Scientist: The target is an (S)-ureidoglycine aminohydrolase cupin domain-containing protein from Actinomycetes, possibly a single domain of it: MERGDGTTSSRRLLSADLLSGMPSLPPAAPGEESETLTTALTEFKGVQIGVWDIAPGVATDTEVDEVFLVLAGKGRVAFEDGSSLELRPGVLVGLVAGDRTTWSIDEPLRKVYFA

The starting design is a 94-residue minibinder: QIERTIEPKTLEIDGKRGEISAPIEVNGRMYEHKRKFSADLSREDFVAELQRFAKSVGEAALMSDTDFEVVESSDDRVVFRNADGDELTFRIPQ

Computed backbone of the complex, before any changes:
């Protein structure tokens, strides 16, 4: 029985360990944005749950409604209103659809997201 | 658990516009790389980037062998294979 399709089934294990096994993403080259890798884990009651890995560097994005928890890494996310948030393991953030963000990543960063 | 089956999937690749967005499905789970570039890539550099994406997907999918080599490169796809015989197919939009 599979459990990668985003349904709420009786299978329990979605991932054995999200705190290890981060893929090796090379730091961004000068003048380029950080590479990202998104891994879709499941859908629970209409909420997409997955993992996002981002390489050291700078990246920009336009967000969707999302809550995320940082599992590893170090950096900062900045918003159009001039505010910013430091990112480190344990930080929990809510994003609103349409937020335009700038991510400044010092150490390879992984977040689990709920969107 | 001697053999893993990887289903080939169509991928959207936008490298002609200085960006690669490479979704792929591996064993029912979706992975998507995104990387922007400052200039157009040569075909050789584009294939090298896809090879790197294949390695990263293999790592995220916890594959035992994440060293992929190109086995097919054509106008509409690039296919990679590791020593275990797993194949990853990146389809190039026309």
């Amino acid at each position: 029985m599979e459990r990668g399709d985003g349904t709420t089934s009786s299978r329990r294990l979605l991932s054995a360990d999200l705190l290890s096994g981060m893929p090796s993403l090379p730091p961004a080259a000068p003048g380029e944005e950080s590479e990202t890798l998104t891994t879709a884990l499941t859908e629970f009651k209409g909420v997409q749950i997955g993992v996002w890995d981002i390489a050291p560097g700078v990246a920009t994005d336009t967000e969707v409604d999302e809550v995320f928890l940082v599992l590893a890494g170090k950096g900062r996310v900045a918003f159009e209103d001039g505010s910013s948030l430091e990112l480190r393991p344990g930080v929990l953030v809510g994003l609103v659809a349409g937020d335009r963000t700038t991510w400044s990543i010092d150490e390879p960063l992984r977040k689990v997201y709920f969107a | 658990q001697i053999e893993r089956t990887i289903e080939p999937k169509t991928l959207e690749i936008d490298g002609k516009r200085g960006e690669i967005s490479a979704p792929i499905e591996v064993n029912g789970r979706m992975y998507e790389h995104k990387r922007k570039f400052s200039a157009d890539l040569s075909r050789e550099d584009f294939v090298a980037e896809l090879q790197r994406f294949a390695k990263s997907v293999g790592e995220a999918a916890l594959m035992s062998d994440t060293d992929f080599e190109v086995v097919e490169s054509s106008d509409d796809r690039v296919v990679f294979r590791n020593a275990d015989g797993d194949e990853l197919t990146f389809r190039i939009p026309q």

How does it sit?

Colleague: All structures and outcomes here come from computed predictions, not from measured affinities. The binder's third strand pairs with a target strand, with binder M30, E32 and K34 making backbone hydrogen bonds to target A40, T38 and T36. Binder R35 and K36 form salt bridges with target E32 and E33 in an acidic loop. Alongside, the binder's first helix meets target P23, S24, P26 and E35.

Scientist: On that helix, binder E49 has no stable contact with the target. What does E49→K do?

Colleague: It is predicted to bind more weakly. The lysine forms a salt bridge with target E32, but the pose shifts and binder R29 loses contacts with target L14, A40 and L41. The new charge pair may not repay that loss.

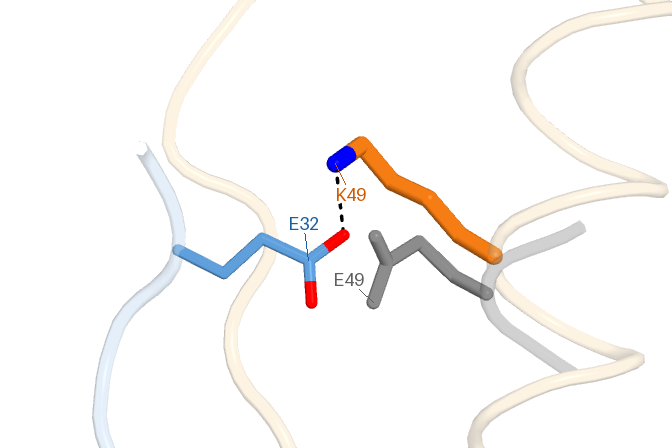
E49→K near target E32, with the old binder laid onto the new pose; the old side chain is gray, the new one orange and target residues blue. The close-ups each come from a single predicted structure, whose polar contacts are dashed; only those that persist from model to model count as bonds in the text.

Scientist: Binder M30 pairs with target A40 through its backbone. How about M30→L?

Colleague: That variant comes out far behind in the prediction. The pairing survives, but the binder shifts, losing hydrogen bonds from its R29 and S56 to the target backbone. Branching close to the strand may disturb its seating.

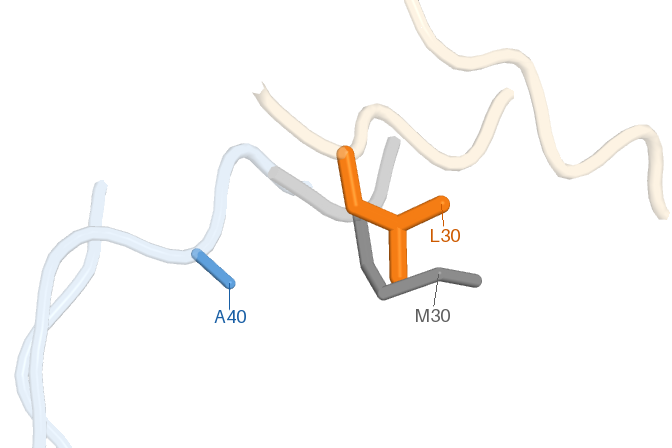
M30→L beside target A40.

Scientist: And K34→S/F37→R? Binder K34 pairs with target T36, while F37, in the following binder loop, grazes target E32.

Colleague: The pair is predicted to be deleterious. Both new residues keep those contacts, though binder R29 and S56 lose their bonds to the backbone of target A40 and S24. Neither change can be blamed alone.

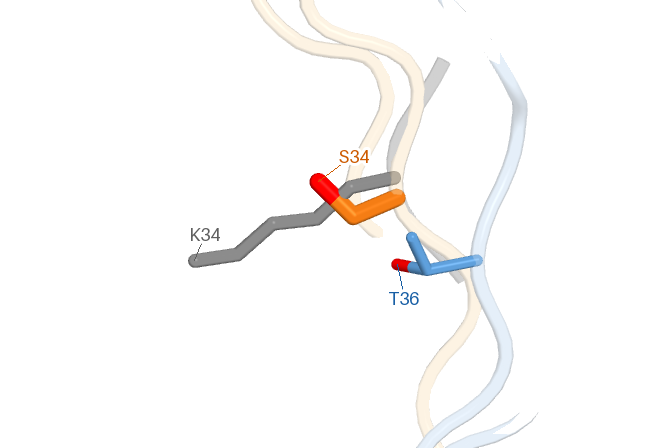
K34→S beside target T36.

Scientist: Binder R52 rests against target P26 and bridges to target E35, which binder F53 also touches. What happens with R52→W/F53→Y?

Colleague: By the model, it is much less likely to bind, and no reliable pose emerges. Losing a positive charge while adding bulk beside the acidic loop is a plausible cause.

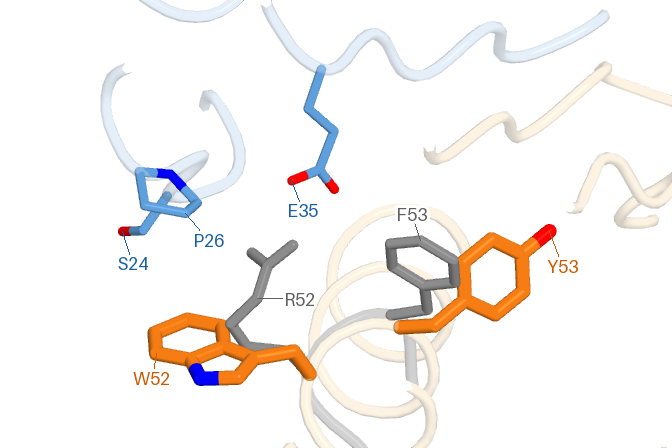
R52→W/F53→Y laid onto the parent's pose, with target S24, P26 and E35.

Scientist: What about K36→Y, where the binder's lysine lies against target E33 and forms a salt bridge with it?

Colleague: Predicted binding is far weaker, and the binder cannot be placed with confidence. Tyrosine offers no charge to complement the glutamate, which suggests that a flexible, positive side chain matters here.

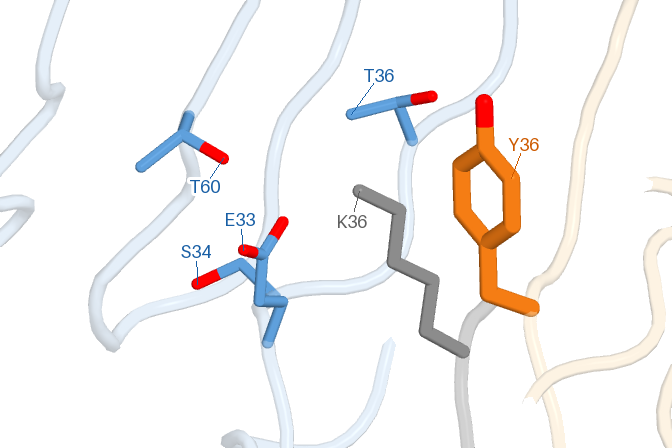
K36→Y laid onto the parent's pose, with target E33, S34, T36 and T60.

Scientist: Binder S38, in a loop, only brushes target G31 and E32. How does S38→K fare?

Colleague: It is predicted to be strongly deleterious. The lysine finds no lasting partner, and binder F53 comes off target E35, among other losses. Nearby acid is apparently not enough to make a lysine useful, and this loop may need a small residue.

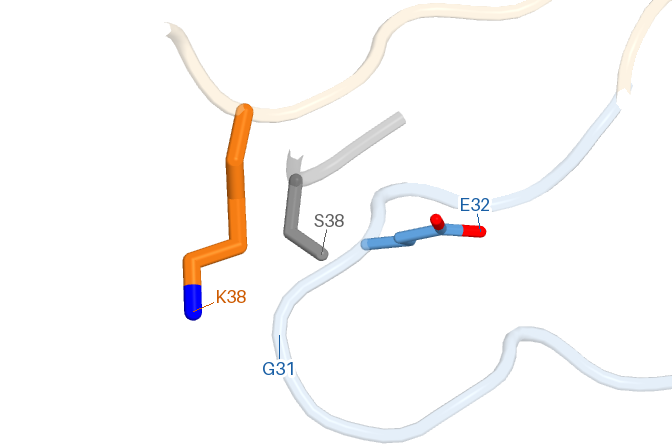
S38→K near target G31 and E32.

Scientist: Take R29→W/E59→K. Binder R29 bonds to the backbone of target L14 and A40 and lies against target T39 through L41. Binder E59 touches target P23 and bonds to the backbone of target S24.

Colleague: The prediction puts it far behind the parent, with no trustworthy pose. Both changes alter groups that hydrogen-bond to the target backbone, so either could be responsible.

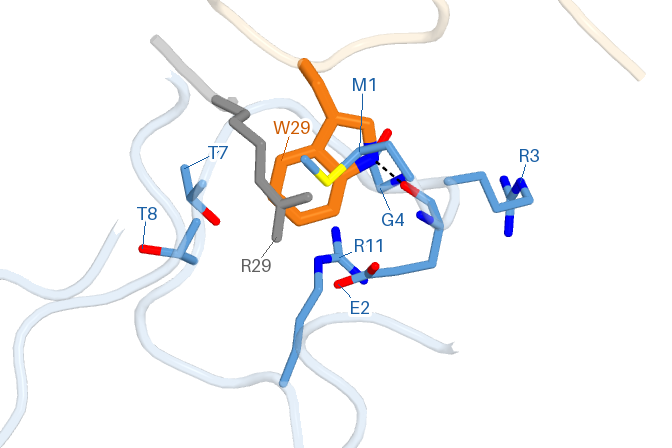
R29→W with target M1, E2, R3, G4, T7, T8 and R11.

Scientist: Binder Y31 sits against target T39, and binder S56 bonds to the backbone of target S24. What of Y31→L/S56→Y?

Colleague: It is predicted to bind much more weakly. Leucine still reaches target T39, but the new tyrosine only skims target S24, L25 and E35, and binder F53 and E59 lose their packing. The larger ring may push the helix away, though the leucine could contribute too.

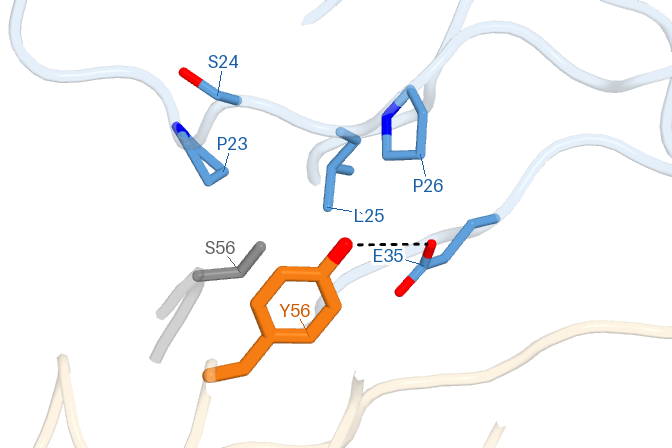
S56→Y with target P23, S24, L25, P26 and E35.

Scientist: In the pairing strand, binder H33 hydrogen-bonds to target E35 and packs against it and target L37. What does H33→L do?

Colleague: It is predicted to bind more tightly and replaces the starting design as the parent. Leucine keeps the packing without the hydrogen bond, and the pose shifts. Binder K36 now bonds to target T60, binder S56 bonds to target E35, and binder L41 meets target E32. In exchange, binder K36 gives up its salt bridge and binder R29 loses some contacts. Removing histidine may let the interface settle differently.

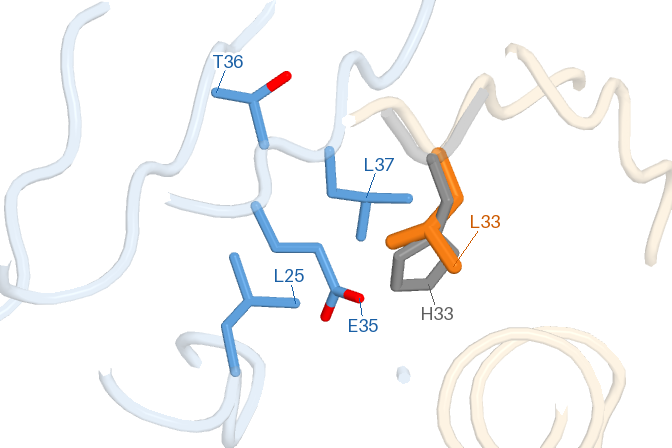
H33→L with target L25, E35, T36 and L37.

Scientist: Suppose that leucine, lying against target E35 and L37, becomes serine: L33→S.

Colleague: The change is predicted to be about neutral, and the parent keeps leucine. Serine makes only glancing contact with target E35 through L37. Binder S38 and L41 let go of target E32, while binder R52 and E59 recover earlier contacts. Since serine does about as well, the gain from H33→L probably owes more to losing histidine than to hydrophobic packing.

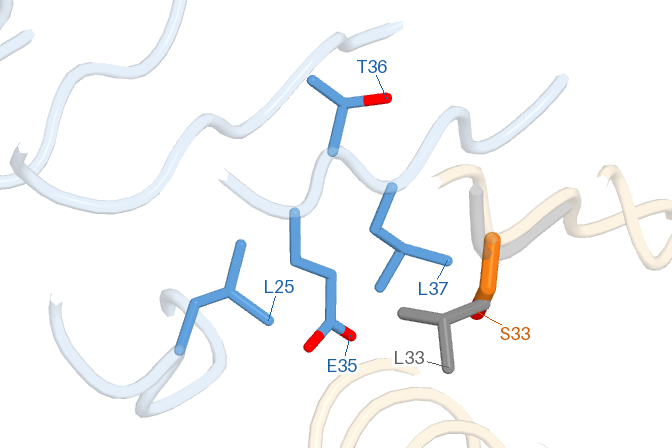
L33→S with target L25, E35, T36 and L37.

Scientist: Binder K34 still pairs with target T36, and binder R52 now bonds to the backbone of target P27. What about K34→E/R52→E?

Colleague: Binding becomes far less likely, by the model, and no dependable pose remains. Turning two positive charges negative probably sets up repulsion from this acidic surface.

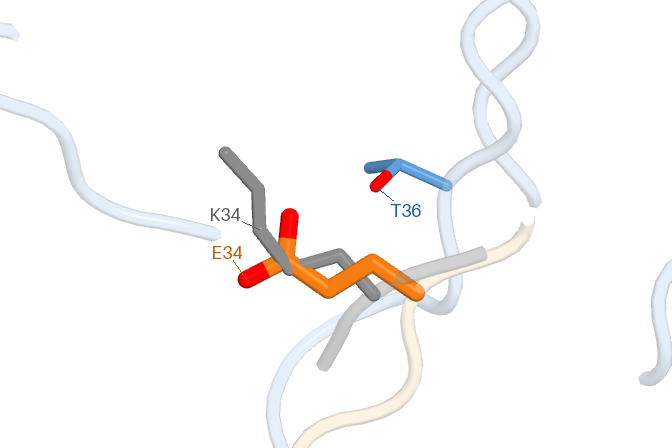
K34→E with target T36.

Scientist: And K34→R/L41→I, changing that same strand residue and the binder loop leucine that rests on target E32?

Colleague: This variant falls far behind in the prediction. Arginine keeps the backbone pairing with target T36, but isoleucine has no consistent target contact. Leucine's shape may matter, although the arginine's effect cannot be separated out.

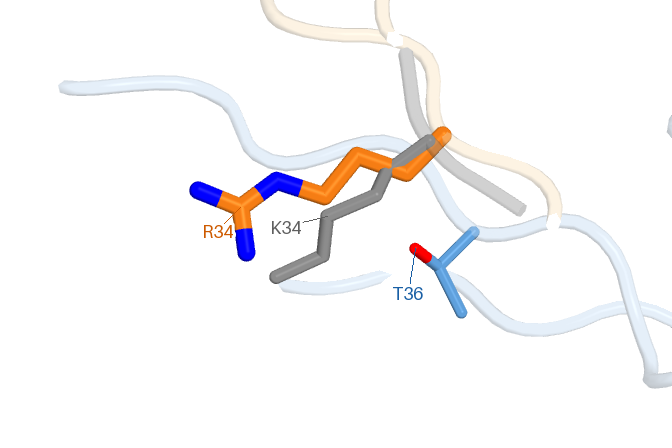
K34→R beside target T36.

Scientist: R4→Y/L41→N changes binder R4, a loop residue without a regular target partner, and the leucine against target E32. What follows?

Colleague: Much weaker binding is predicted. Neither new residue holds on to the target, and the pose moves. Binder R35 gains a salt bridge with target E35, but the bonds from binder K36 to target T60 and from the binder S38 backbone to target E32 disappear. A polar residue at binder position 41 may unsettle the loop.

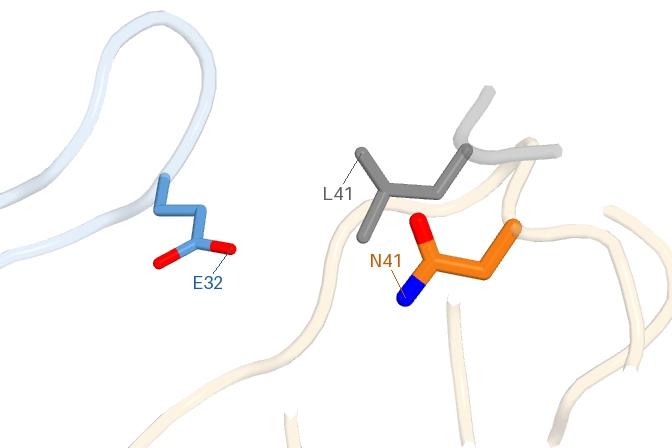
L41→N with target E32.

Scientist: What about M30→V/L41→H, at the binder residues that pair with target A40 and lean on target E32?

Colleague: Together they are predicted to be strongly deleterious. Valine preserves the backbone pairing, but histidine makes no lasting contact and binder S38 loses its bond to target E32. Binder R35 and R52 gain salt bridges, which seemingly cannot offset a disturbed loop or strand.

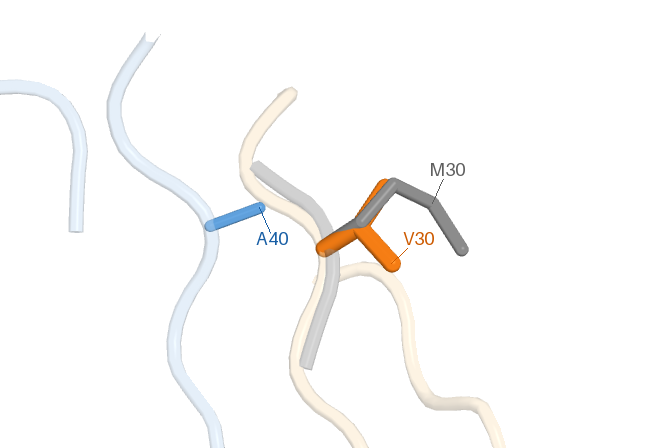
M30→V beside target A40.

Scientist: Binder R35 forms a salt bridge with target E32 and lies along target E35. How does R35→V do?

Colleague: The model makes it much less likely to bind and finds no convincing placement. Valine generally suits strands, but it has neither arginine's reach nor its charge, which the acidic loop probably calls for.

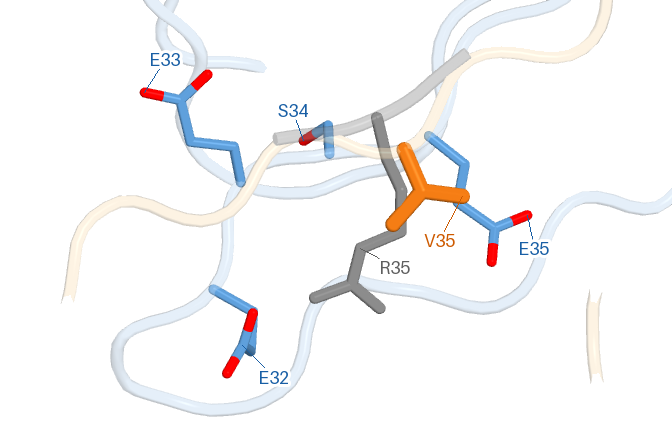
R35→V with target E32, E33, S34 and E35.

Scientist: Consider T10→K/A60→Q. Binder T10, on the first strand, has no settled target contact, and A60, on the binder's helix, just grazes target M1.

Colleague: The pair comes out ahead in the prediction, and both changes are carried forward. Glutamine packs against target L37, the lysine has no steady partner, and binder L33 loses its packing on target E35. Glutamine's longer reach is a plausible explanation, but added positive charge could also help, and neither change appears alone.

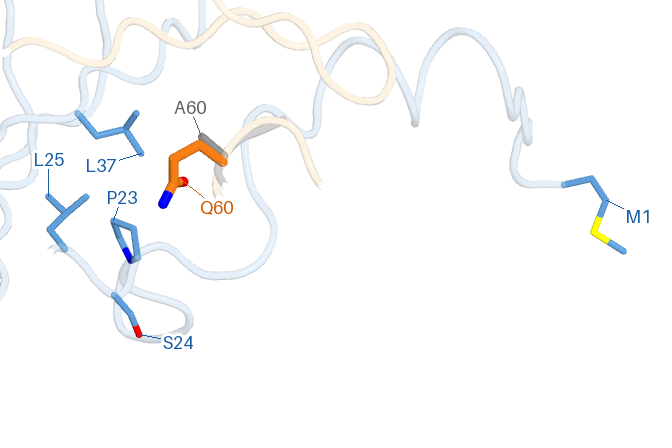
A60→Q with target M1, P23, S24, L25 and L37.

Scientist: Binder S73, on the fourth strand, makes no persistent contact with the target. What does S73→D do?

Colleague: It is predicted to be beneficial, and this variant becomes the parent. Aspartate does not engage the target either. Elsewhere, binder K34 gains a salt bridge with target D61, and binder E49 no longer sits close to the like-charged target E32. The effect seems indirect, and the contacts do not show how it arises.

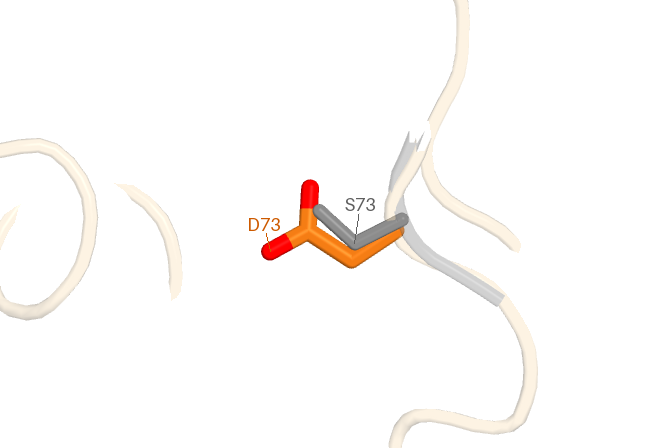
S73→D, with no target residue close enough to draw.

Scientist: Binder F37 lightly touches target E32. What happens with F37→Y?

Colleague: It is predicted to bind far more weakly. Tyrosine has no stable target contact, binder S38 and L41 release target E32, and binder K36 loses its bond to target T60. Binder R52 gains a salt bridge to target E32, but binder E49 again approaches that like charge. The added hydroxyl may be enough to rearrange the binder's loop.

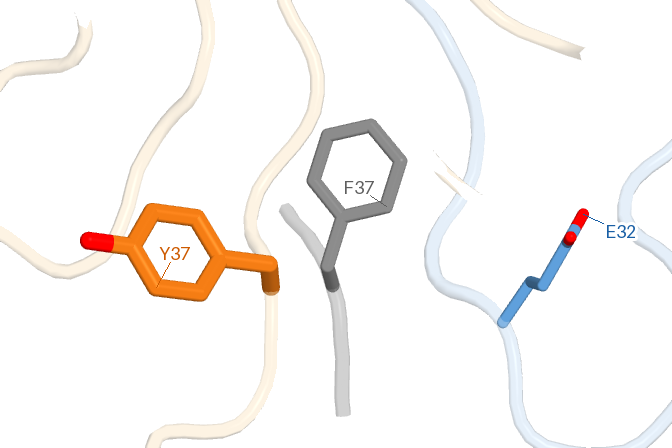
F37→Y with target E32.

Scientist: In this parent, binder R52 only skims target P26, P27, A29 and E35. What about R52→Y?

Colleague: It comes out behind in the prediction, so arginine stays. Tyrosine barely reaches target E35, and binder E49 ends up near target E32. Arginine may help by offsetting those neighboring negative charges, even without a firm contact.

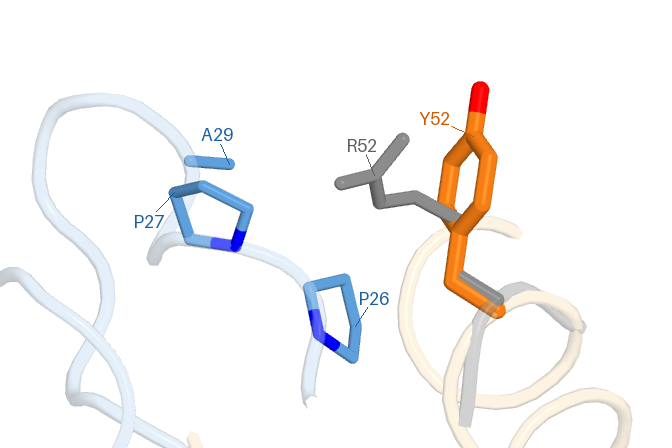
R52→Y with target P26, P27 and A29.

Scientist: Which design is best overall?

Colleague: The one carrying T10→K/H33→L/A60→Q/S73→D. It comes out far ahead of the start in the prediction, with a confidently modelled interface. Its sequence is: QIERTIEPKKLEIDGKRGEISAPIEVNGRMYELKRKFSADLSREDFVAELQRFAKSVGEQALMSDTDFEVVEDSDDRVVFRNADGDELTFRIPQ

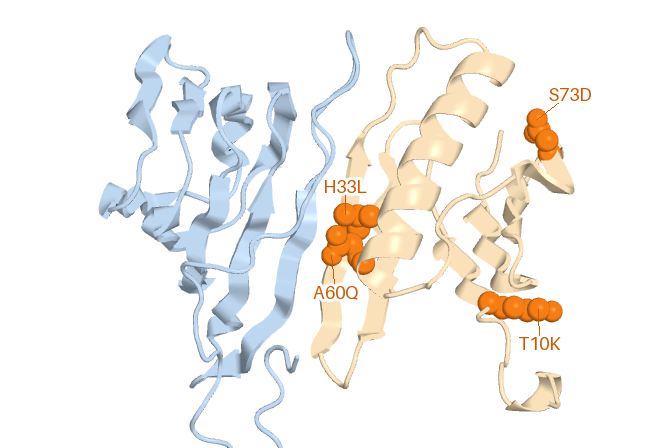
The final complex, with the target pale blue, the binder pale orange and the side chains that differ from the start as orange spheres.

Scientist: So what does this target want from a binder?

Colleague: The predictions favor a strand whose backbone, at binder positions 30, 32 and 34, pairs with target A40, T38 and T36. Along it they favor long, positive side chains: binder R29 for the backbone of target L14, K34 for target D61, R35 for target E32, and K36 for target E33 and T60. Binder Y31, L33 and Q60 pack around target L37, though serine does about as well at 33 where it is tried. Aromatic F53 and small, polar S56 on the binder meet target E35, while a binder loop keeping F37, S38 and L41 holds target E32.

They disfavor removing positive charge from binder positions 35, 36 and 52, enlarging 37 or 38, and swapping binder M30 for leucine. Replacing binder L41 or putting a bulky ring at 56 also looks costly, though that evidence comes only from paired changes. Above all, the predictions favor keeping the strand, loop and helix seated together over gaining an extra salt bridge.